# A nanobody against a Burkholderia MafI family immunity protein

The starting design was a nanobody (VHH) that rested its CDR2 and CDR3 loops on a largely helical face of its target, a MafI family immunity protein from Burkholderia. All structures and outcomes described here came from computation, and no affinity was measured.

Target sequence: MEDLERLRVLGEGFDGRLSENEIKFALGYIDFNEAPLALDALCNYICEHDVGVSMDEYGEIILLNGNFGYPLGRKIISYLKNLISSDQ

Starting nanobody: AVQLQASGGGFVQPGGSLRLSCAASGFTVSDNAMGWFRQAPGKEREFVSSIFRISGFTVYADSVKGRFTISRDNSKNTVYLQMNSLRAEDTATYYCAKIELTPGGKTKYYWGQGTQVTVSS

The two are predicted to dock like this:
């Protein structure tokens, strides 16, 4: 599914900002037909580590959130907005 | 100083239940990721469960999914682990941890004392 591949590419793009094990854990939900939970897990790791995200990454997250039926809550989305920067 | 006091362990038969508690002082539980780990004799300490600070998102080891539930009570500054359907393989010393996550995927653990769980018929 194209949205599932977009999610994998998004998650793999956080290599170096998140640990390999955290990325594998989050994206592993895709293999169990739980892509909304995979997005939710990935974004929770991003927020917990205070990882900086690009504007393009934020846009991709918001697109996938809609496509997966809005698994992300308001608190996570608001926190992610505060992480938008070039190097944080 | 950061202090974590785990309690609630004991002897239980297979299929039984226990609830572990982790009372924290020197920091606010809700401002931190918190976790449970366990260590059986002769084995390395292994991850059991965690609860994230921002949304309360929970993570479980595959071996305990569906049987264990992590929770927190912010008014009591306490984290819990409800353990149901216990098996002999769950026998271990259980440790509560404060988990500091920083950019770059770095993780620092602050460990409490352990509480013994023994599952035996």
């Amino acid at each position: 599914m194209e949205d599932l591949e977009r999610l994998r590419v998004l998650g793999e793009g956080f290599d170096g900002r998140l640990s390999e094990n955290e990325i594998k854990f989050a994206l592993g939900y895709i293999d169990f037909n739980e892509a909304p939970l995979a997005l939710d897990a990935l974004c929770n790791y991003i927020c917990e580590h205070d990882v900086g995200v690009s504007m393009d990454e934020y846009g991709e997250i918001i697109l996938l959130n809609g496509n997966f039926g809005y698994p992300l809550g308001r608190k996570i989305i608001s926190y992610l907005k505060n992480l938008i920067s070039s190097d944080q | 100083a950061v202090q974590l006091q785990a309690s609630g362990g004991g002897f239980v038969q297979p299929g039984g239940s226990l609830r572990l508690s982790c009372a924290a002082s020197g920091f606010t539980v809700s401002d931190n990721a918190m976790g449970w780990f366990r260590q059986a004799p002769g084995k390395e300490r292994e991850f059991v469960s965690s609860i994230f600070r921002i949304s309360g998102f929970t993570v479980y080891a595959d071996s305990v999914k569906g049987r264990f539930t992590i929770s927190r009570d912010n008014s009591k500054n306490t984290v819990y682990l409800q353990m149901n359907s216990l098996r002999a393989e769950d026998t271990a010393t259980y440790y509560c941890a404060k988990i500091e996550l920083t950019p770059g995927g770095k993780t620092k653990y602050y460990w409490g004392q352990g509480t013994q769980v023994t599952v035996s018929s």

Numbering is sequential along each chain and follows no antibody scheme. In CDR2, Phe52 lay against target Asn44, Tyr45 and Glu48, while Arg53 paired with target Glu48 and Asp50. Binder Ile54 and Ser55 reached toward target Lys75, Ile76 and Tyr79, Phe57 covered a patch around target Ala41, and Val59 touched target Phe25. CDR3 ran past target His49 and Arg17.

Each variant was compared with the reference, meaning the best design up to that point.

## CDR2 and the tip of CDR3

F52R made the modelled interaction much weaker. The binder's phenyl ring had rested on target Asn44, Tyr45 and Glu48, and with arginine no reliable pose emerged. A positive charge near Glu48 was apparently a poor substitute for a flat, nonpolar surface.

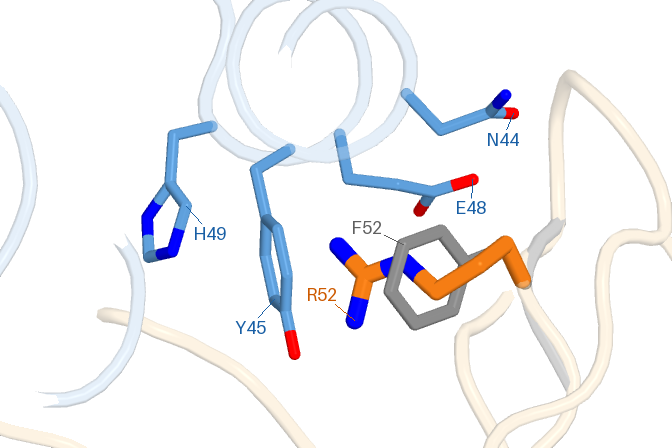
F52R laid onto the earlier pose, with the old side chain gray, the new one orange, and target Asn44, Tyr45, Glu48 and His49 blue. Here and below, any dashes link polar atoms that lie close in one sampled model; the description keeps to bonds found in a majority of the models.

P103Q, in CDR3, left the ranking essentially unchanged. Proline had touched target Asp50, whereas glutamine found no lasting partner, and binder Ala33 came against target Glu48. The proline contact seemed dispensable, but the starting design remained the reference.

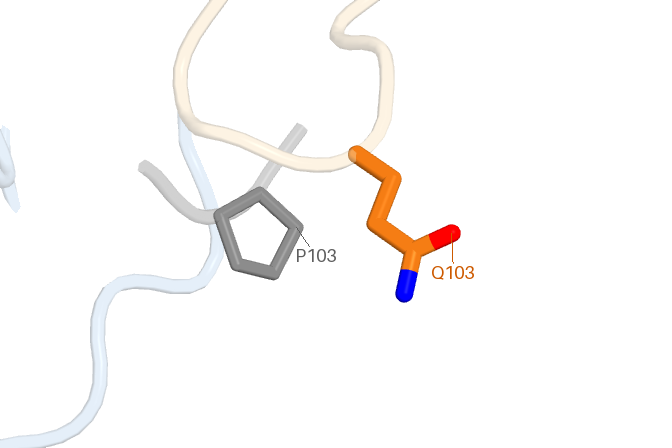
P103Q, with the old binder laid onto the new pose and no target residue near enough to draw.

F57H was expected to hurt. Phenylalanine had spanned target Leu37, Asp40, Ala41 and Asn44, and the histidine variant could not be placed with confidence. The more polar ring may have covered this patch less well without gaining a hydrogen bond in return.

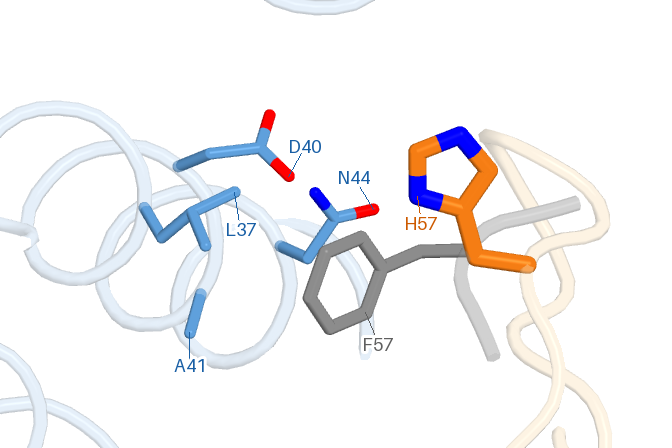
F57H beside target Leu37, Asp40, Ala41 and Asn44.

R53K brought a large predicted loss. Arginine had formed salt bridges with target Glu48 and Asp50 and hydrogen bonds to Tyr79 and the Glu48 backbone; lysine left the pose uncertain. Since the charge was preserved, the loss suggested a need for arginine's longer reach or its flat guanidinium group, which donates hydrogen bonds in several directions.

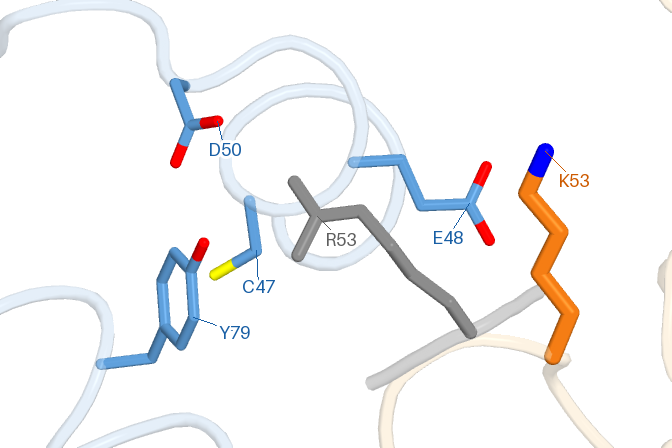
R53K with target Cys47, Glu48, Asp50 and Tyr79.

With V59Y, the design ranked far worse. Valine had sat against target Phe25, and the variant gave no dependable arrangement of the two proteins. Tyrosine was plausibly too large for a place occupied by a short, branched side chain.

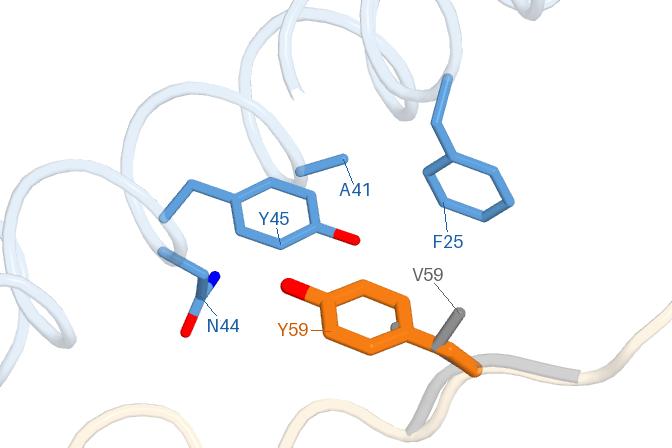
V59Y laid onto the earlier pose, near target Phe25, Ala41, Asn44 and Tyr45.

F52V was predicted to destabilize the complex greatly. No trustworthy pose replaced the one in which the ring met target Asn44, Tyr45 and Glu48. Valine is nonpolar but short, so this result and F52R together implied that the site favored the breadth of an aromatic ring.

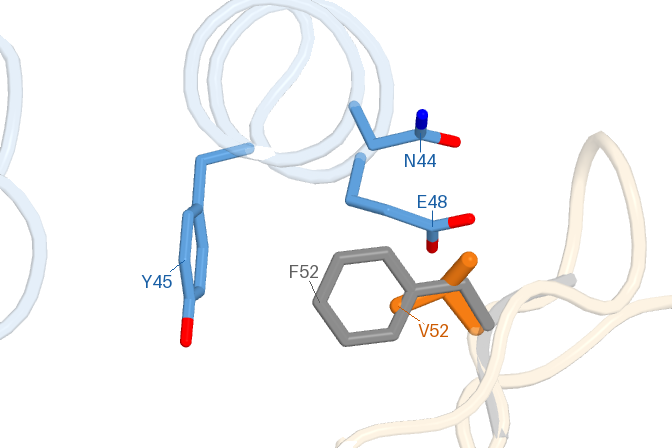
F52V laid onto the earlier pose, facing target Asn44, Tyr45 and Glu48.

F57W ranked far below the reference, which was still the starting design. The larger indole may have crowded target Leu37, Asp40, Ala41 and Asn44, where phenylalanine had fitted, although the variant's placement was too uncertain to confirm this.

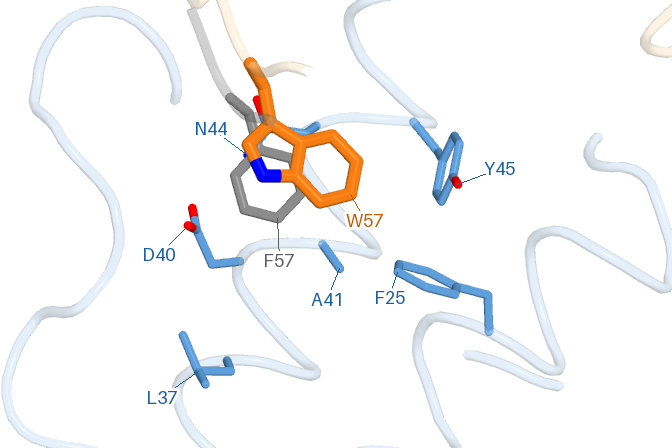
F57W among target Phe25, Leu37, Asp40, Ala41, Asn44 and Tyr45.

## CDR3 beside target His49 and Arg17

L101Y strengthened the modelled interaction and became the reference. Leucine had touched target Glu48 and His49; tyrosine kept these contacts and also reached Tyr45. Its ring probably helped by covering more of the helix. Elsewhere, binder Lys65 gained a salt bridge to target Glu34, while binder Arg53 lost its hydrogen bond to target Tyr79.

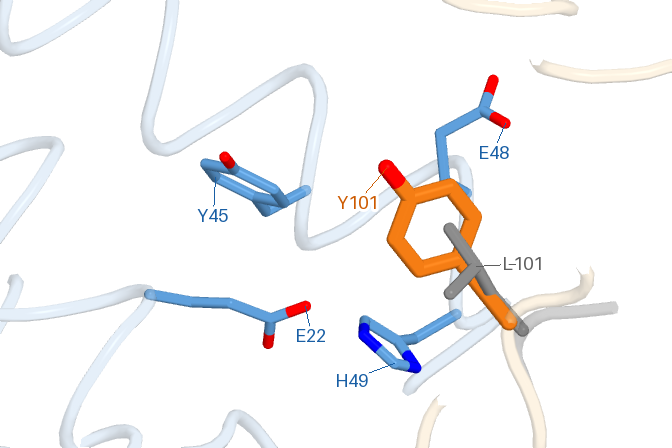
L101Y with target Glu22, Tyr45, Glu48 and His49.

G105Y produced a predicted loss. Glycine had made a backbone-to-backbone hydrogen bond with target Arg17, but tyrosine held no consistent contact. Glycine permits backbone angles that other residues resist, and the bond may have depended on them. Although binder Arg53 regained its bond to target Tyr79, Ile54 lost packing against target Glu48, and Phe57 against target Leu37 and Asp40.

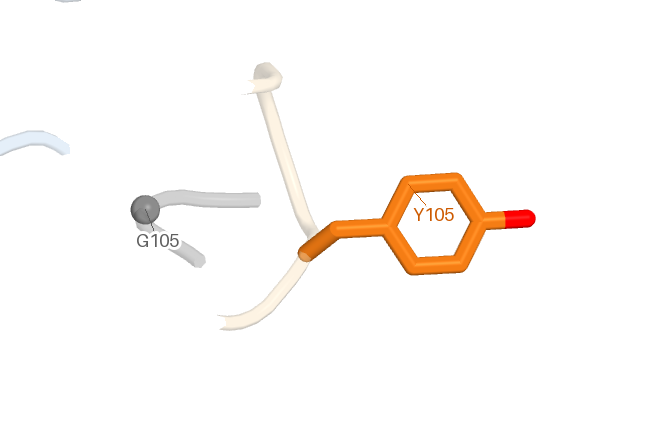
G105Y, with the old binder laid onto the new pose and no target residue within drawing distance.

## The patches at target Asp40 and Arg17

F57Y ranked better and was carried forward with L101Y. Tyrosine stayed against target Ala41 and Asn44 but gave up phenylalanine's contacts with Leu37 and Asp40. Binder Ile54 also lost its packing on target Lys75, and binder Lys65 its salt bridge to target Glu34. These changes, all losses, did not explain the predicted gain.

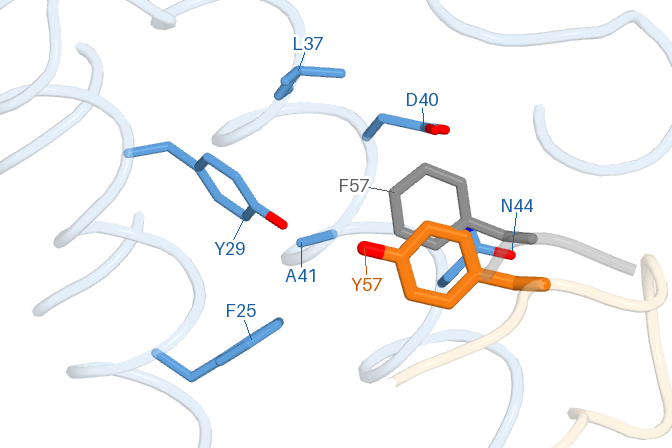
F57Y near target Phe25, Tyr29, Leu37, Asp40, Ala41 and Asn44.

The modelled interaction weakened with G105L. The backbone bond to target Arg17 disappeared, leucine found no stable partner, and binder Thr102 lost its backbone hydrogen bond to target His49. An aromatic and an aliphatic replacement had now behaved alike, supporting the inference that this turn needed glycine's small size or flexibility.

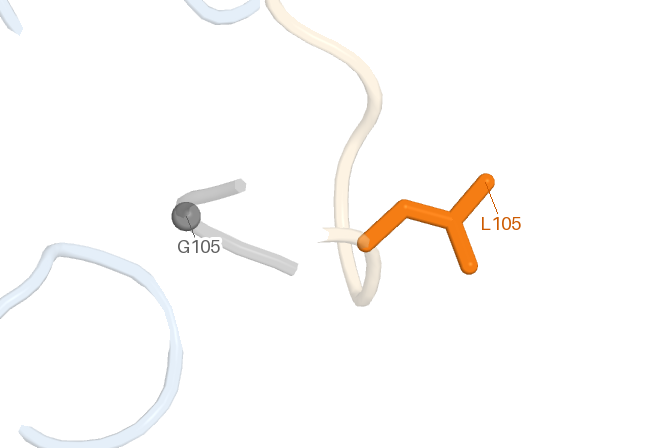
G105L, with the old binder laid onto the new pose and no target residue close enough to show.

Y57S gave a large predicted gain and became the reference. The ring's packing on target Ala41 and Asn44 gave way to a hydrogen bond from serine to Asp40. The binder's framework also joined in: Phe47 met target Phe25, the Tyr60 backbone bonded to target Tyr29, and Asp62 lay against target Phe32. Meanwhile, binder Arg53 lost its salt bridge to target Asp50, its packing on Glu48 and its bond to the Glu48 backbone.

Removing the ring probably let the framework settle against the target. Size alone could not account for position 57, however, because histidine had ranked below phenylalanine and tyrosine above it. Both favorable replacements carried a hydroxyl, though only serine showed a hydrogen bond, and both were made with Tyr101 already present.

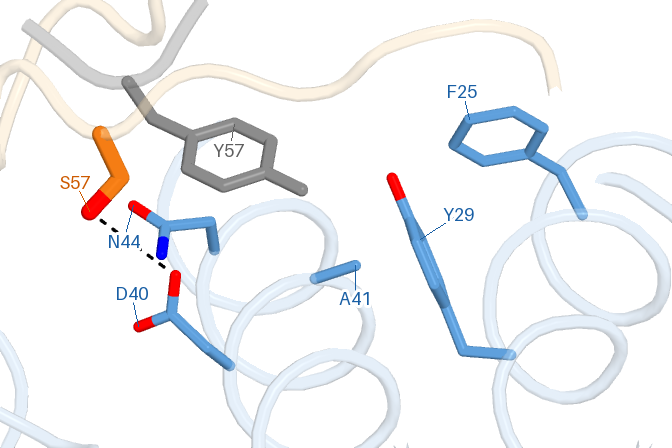
Y57S with target Phe25, Tyr29, Asp40, Ala41 and Asn44.

## CDR2 between target Asn44 and Ile76

S55R was expected to hurt severely. Serine had hydrogen-bonded to target Asn44 while touching Ile76. Arginine kept the Ile76 contact and added a salt bridge to target Asp40, a bond to the Pro71 backbone and packing on Leu72, but lost the bond to Asn44. The new contacts apparently could not repay that loss or the cost of accommodating a long, charged side chain.

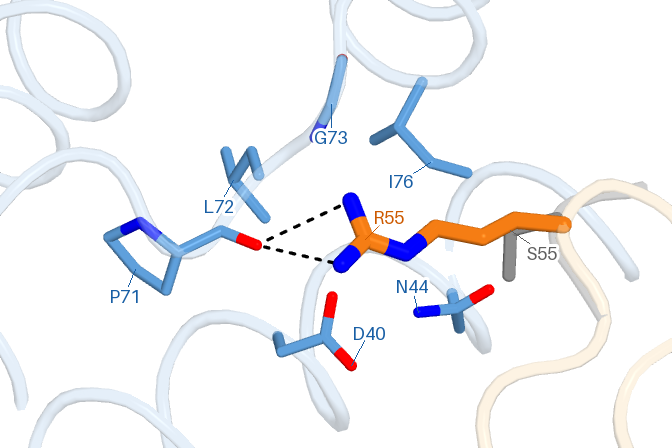
S55R among target Asp40, Asn44, Pro71, Leu72, Gly73 and Ile76.

## The CDR3 tip

G104R made no appreciable difference to the ranking and was not kept. Like glycine, arginine only grazed target Gly16 and Arg17. Its side chain presumably pointed into solvent, so a large residue was tolerated here although none tried at neighboring position 105 had been.

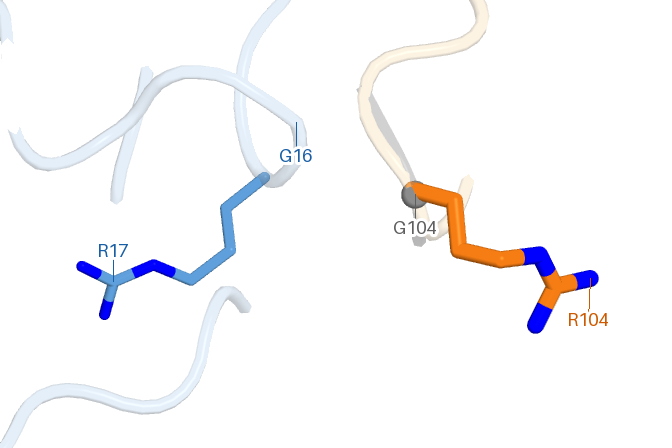
G104R beside target Gly16 and Arg17.

P103L ranked about level with the reference, which stayed in place. Proline by now only brushed target His49, and leucine made similarly faint contact with His49 and Asp50. The added nonpolar surface seemed to have little to rest on.

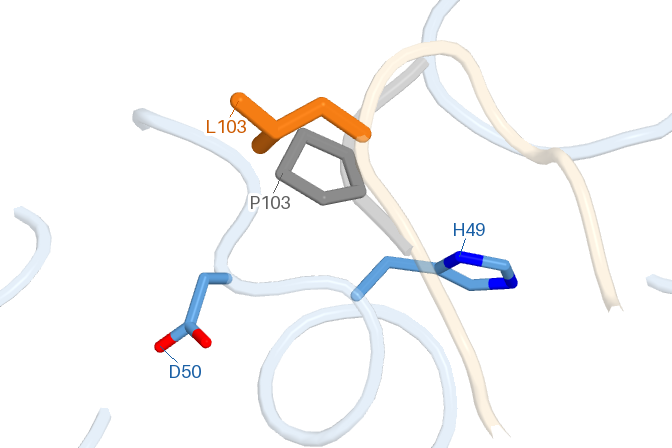
P103L near target His49 and Asp50.

P103Q, made this time on the reference carrying Ser57 and Tyr101, was predicted to be neutral and was not retained. Proline's glancing contact with target His49 went, and glutamine formed nothing persistent. The side chain at this position appeared to matter little in either background.

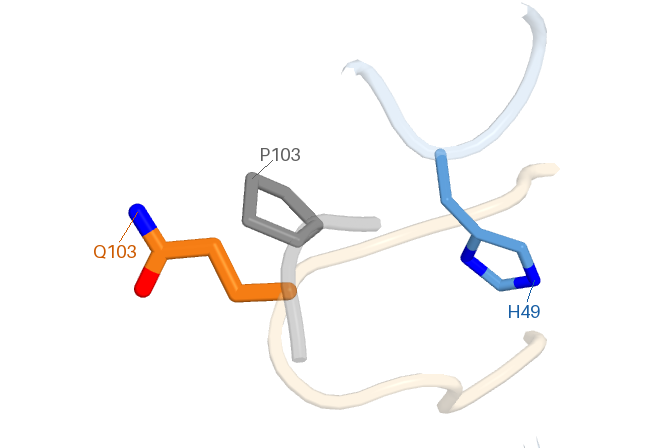
P103Q beside target His49.

## The interface as a whole

The best design was F57S+L101Y. It ranked far better than the start, and its interface was predicted with confidence.

Final nanobody: AVQLQASGGGFVQPGGSLRLSCAASGFTVSDNAMGWFRQAPGKEREFVSSIFRISGSTVYADSVKGRFTISRDNSKNTVYLQMNSLRAEDTATYYCAKIEYTPGGKTKYYWGQGTQVTVSS

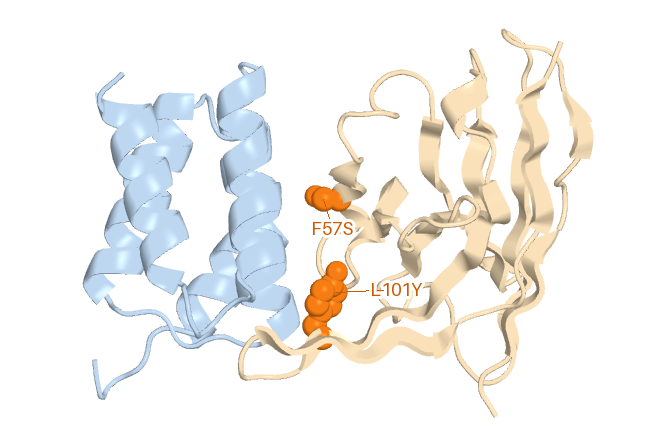
The whole final complex, with the target pale blue, the binder pale orange and the side chains changed by F57S+L101Y as orange spheres.

The predictions favored a binder centered on the target helix bearing Asn44, Tyr45, Glu48 and His49. Aromatic rings at binder positions 52 and 101 covered this surface, Arg53 paired with target Glu48, and Ile54 packed between that helix and target Tyr79. Beside this core, small side chains were preferred: Ser55 bonding to target Asn44, Ser57 bonding to target Asp40, and Val59 against target Phe25. The framework extended the interface over target Phe25, Tyr29 and Phe32, and the final model also showed the salt bridge from Lys65 to target Glu34. CDR3 contributed through its backbone, from Gly105 to target Arg17 and from Thr102 and Lys106 to target His49.

The models argued against giving up the ring at binder position 52, exchanging Arg53 for lysine, or placing bulky residues at 55, 59 or 105. At 57 they disfavored histidine and tryptophan and strongly preferred serine even to tyrosine. Positions 103 and 104 accepted the replacements tried but offered no predicted gain.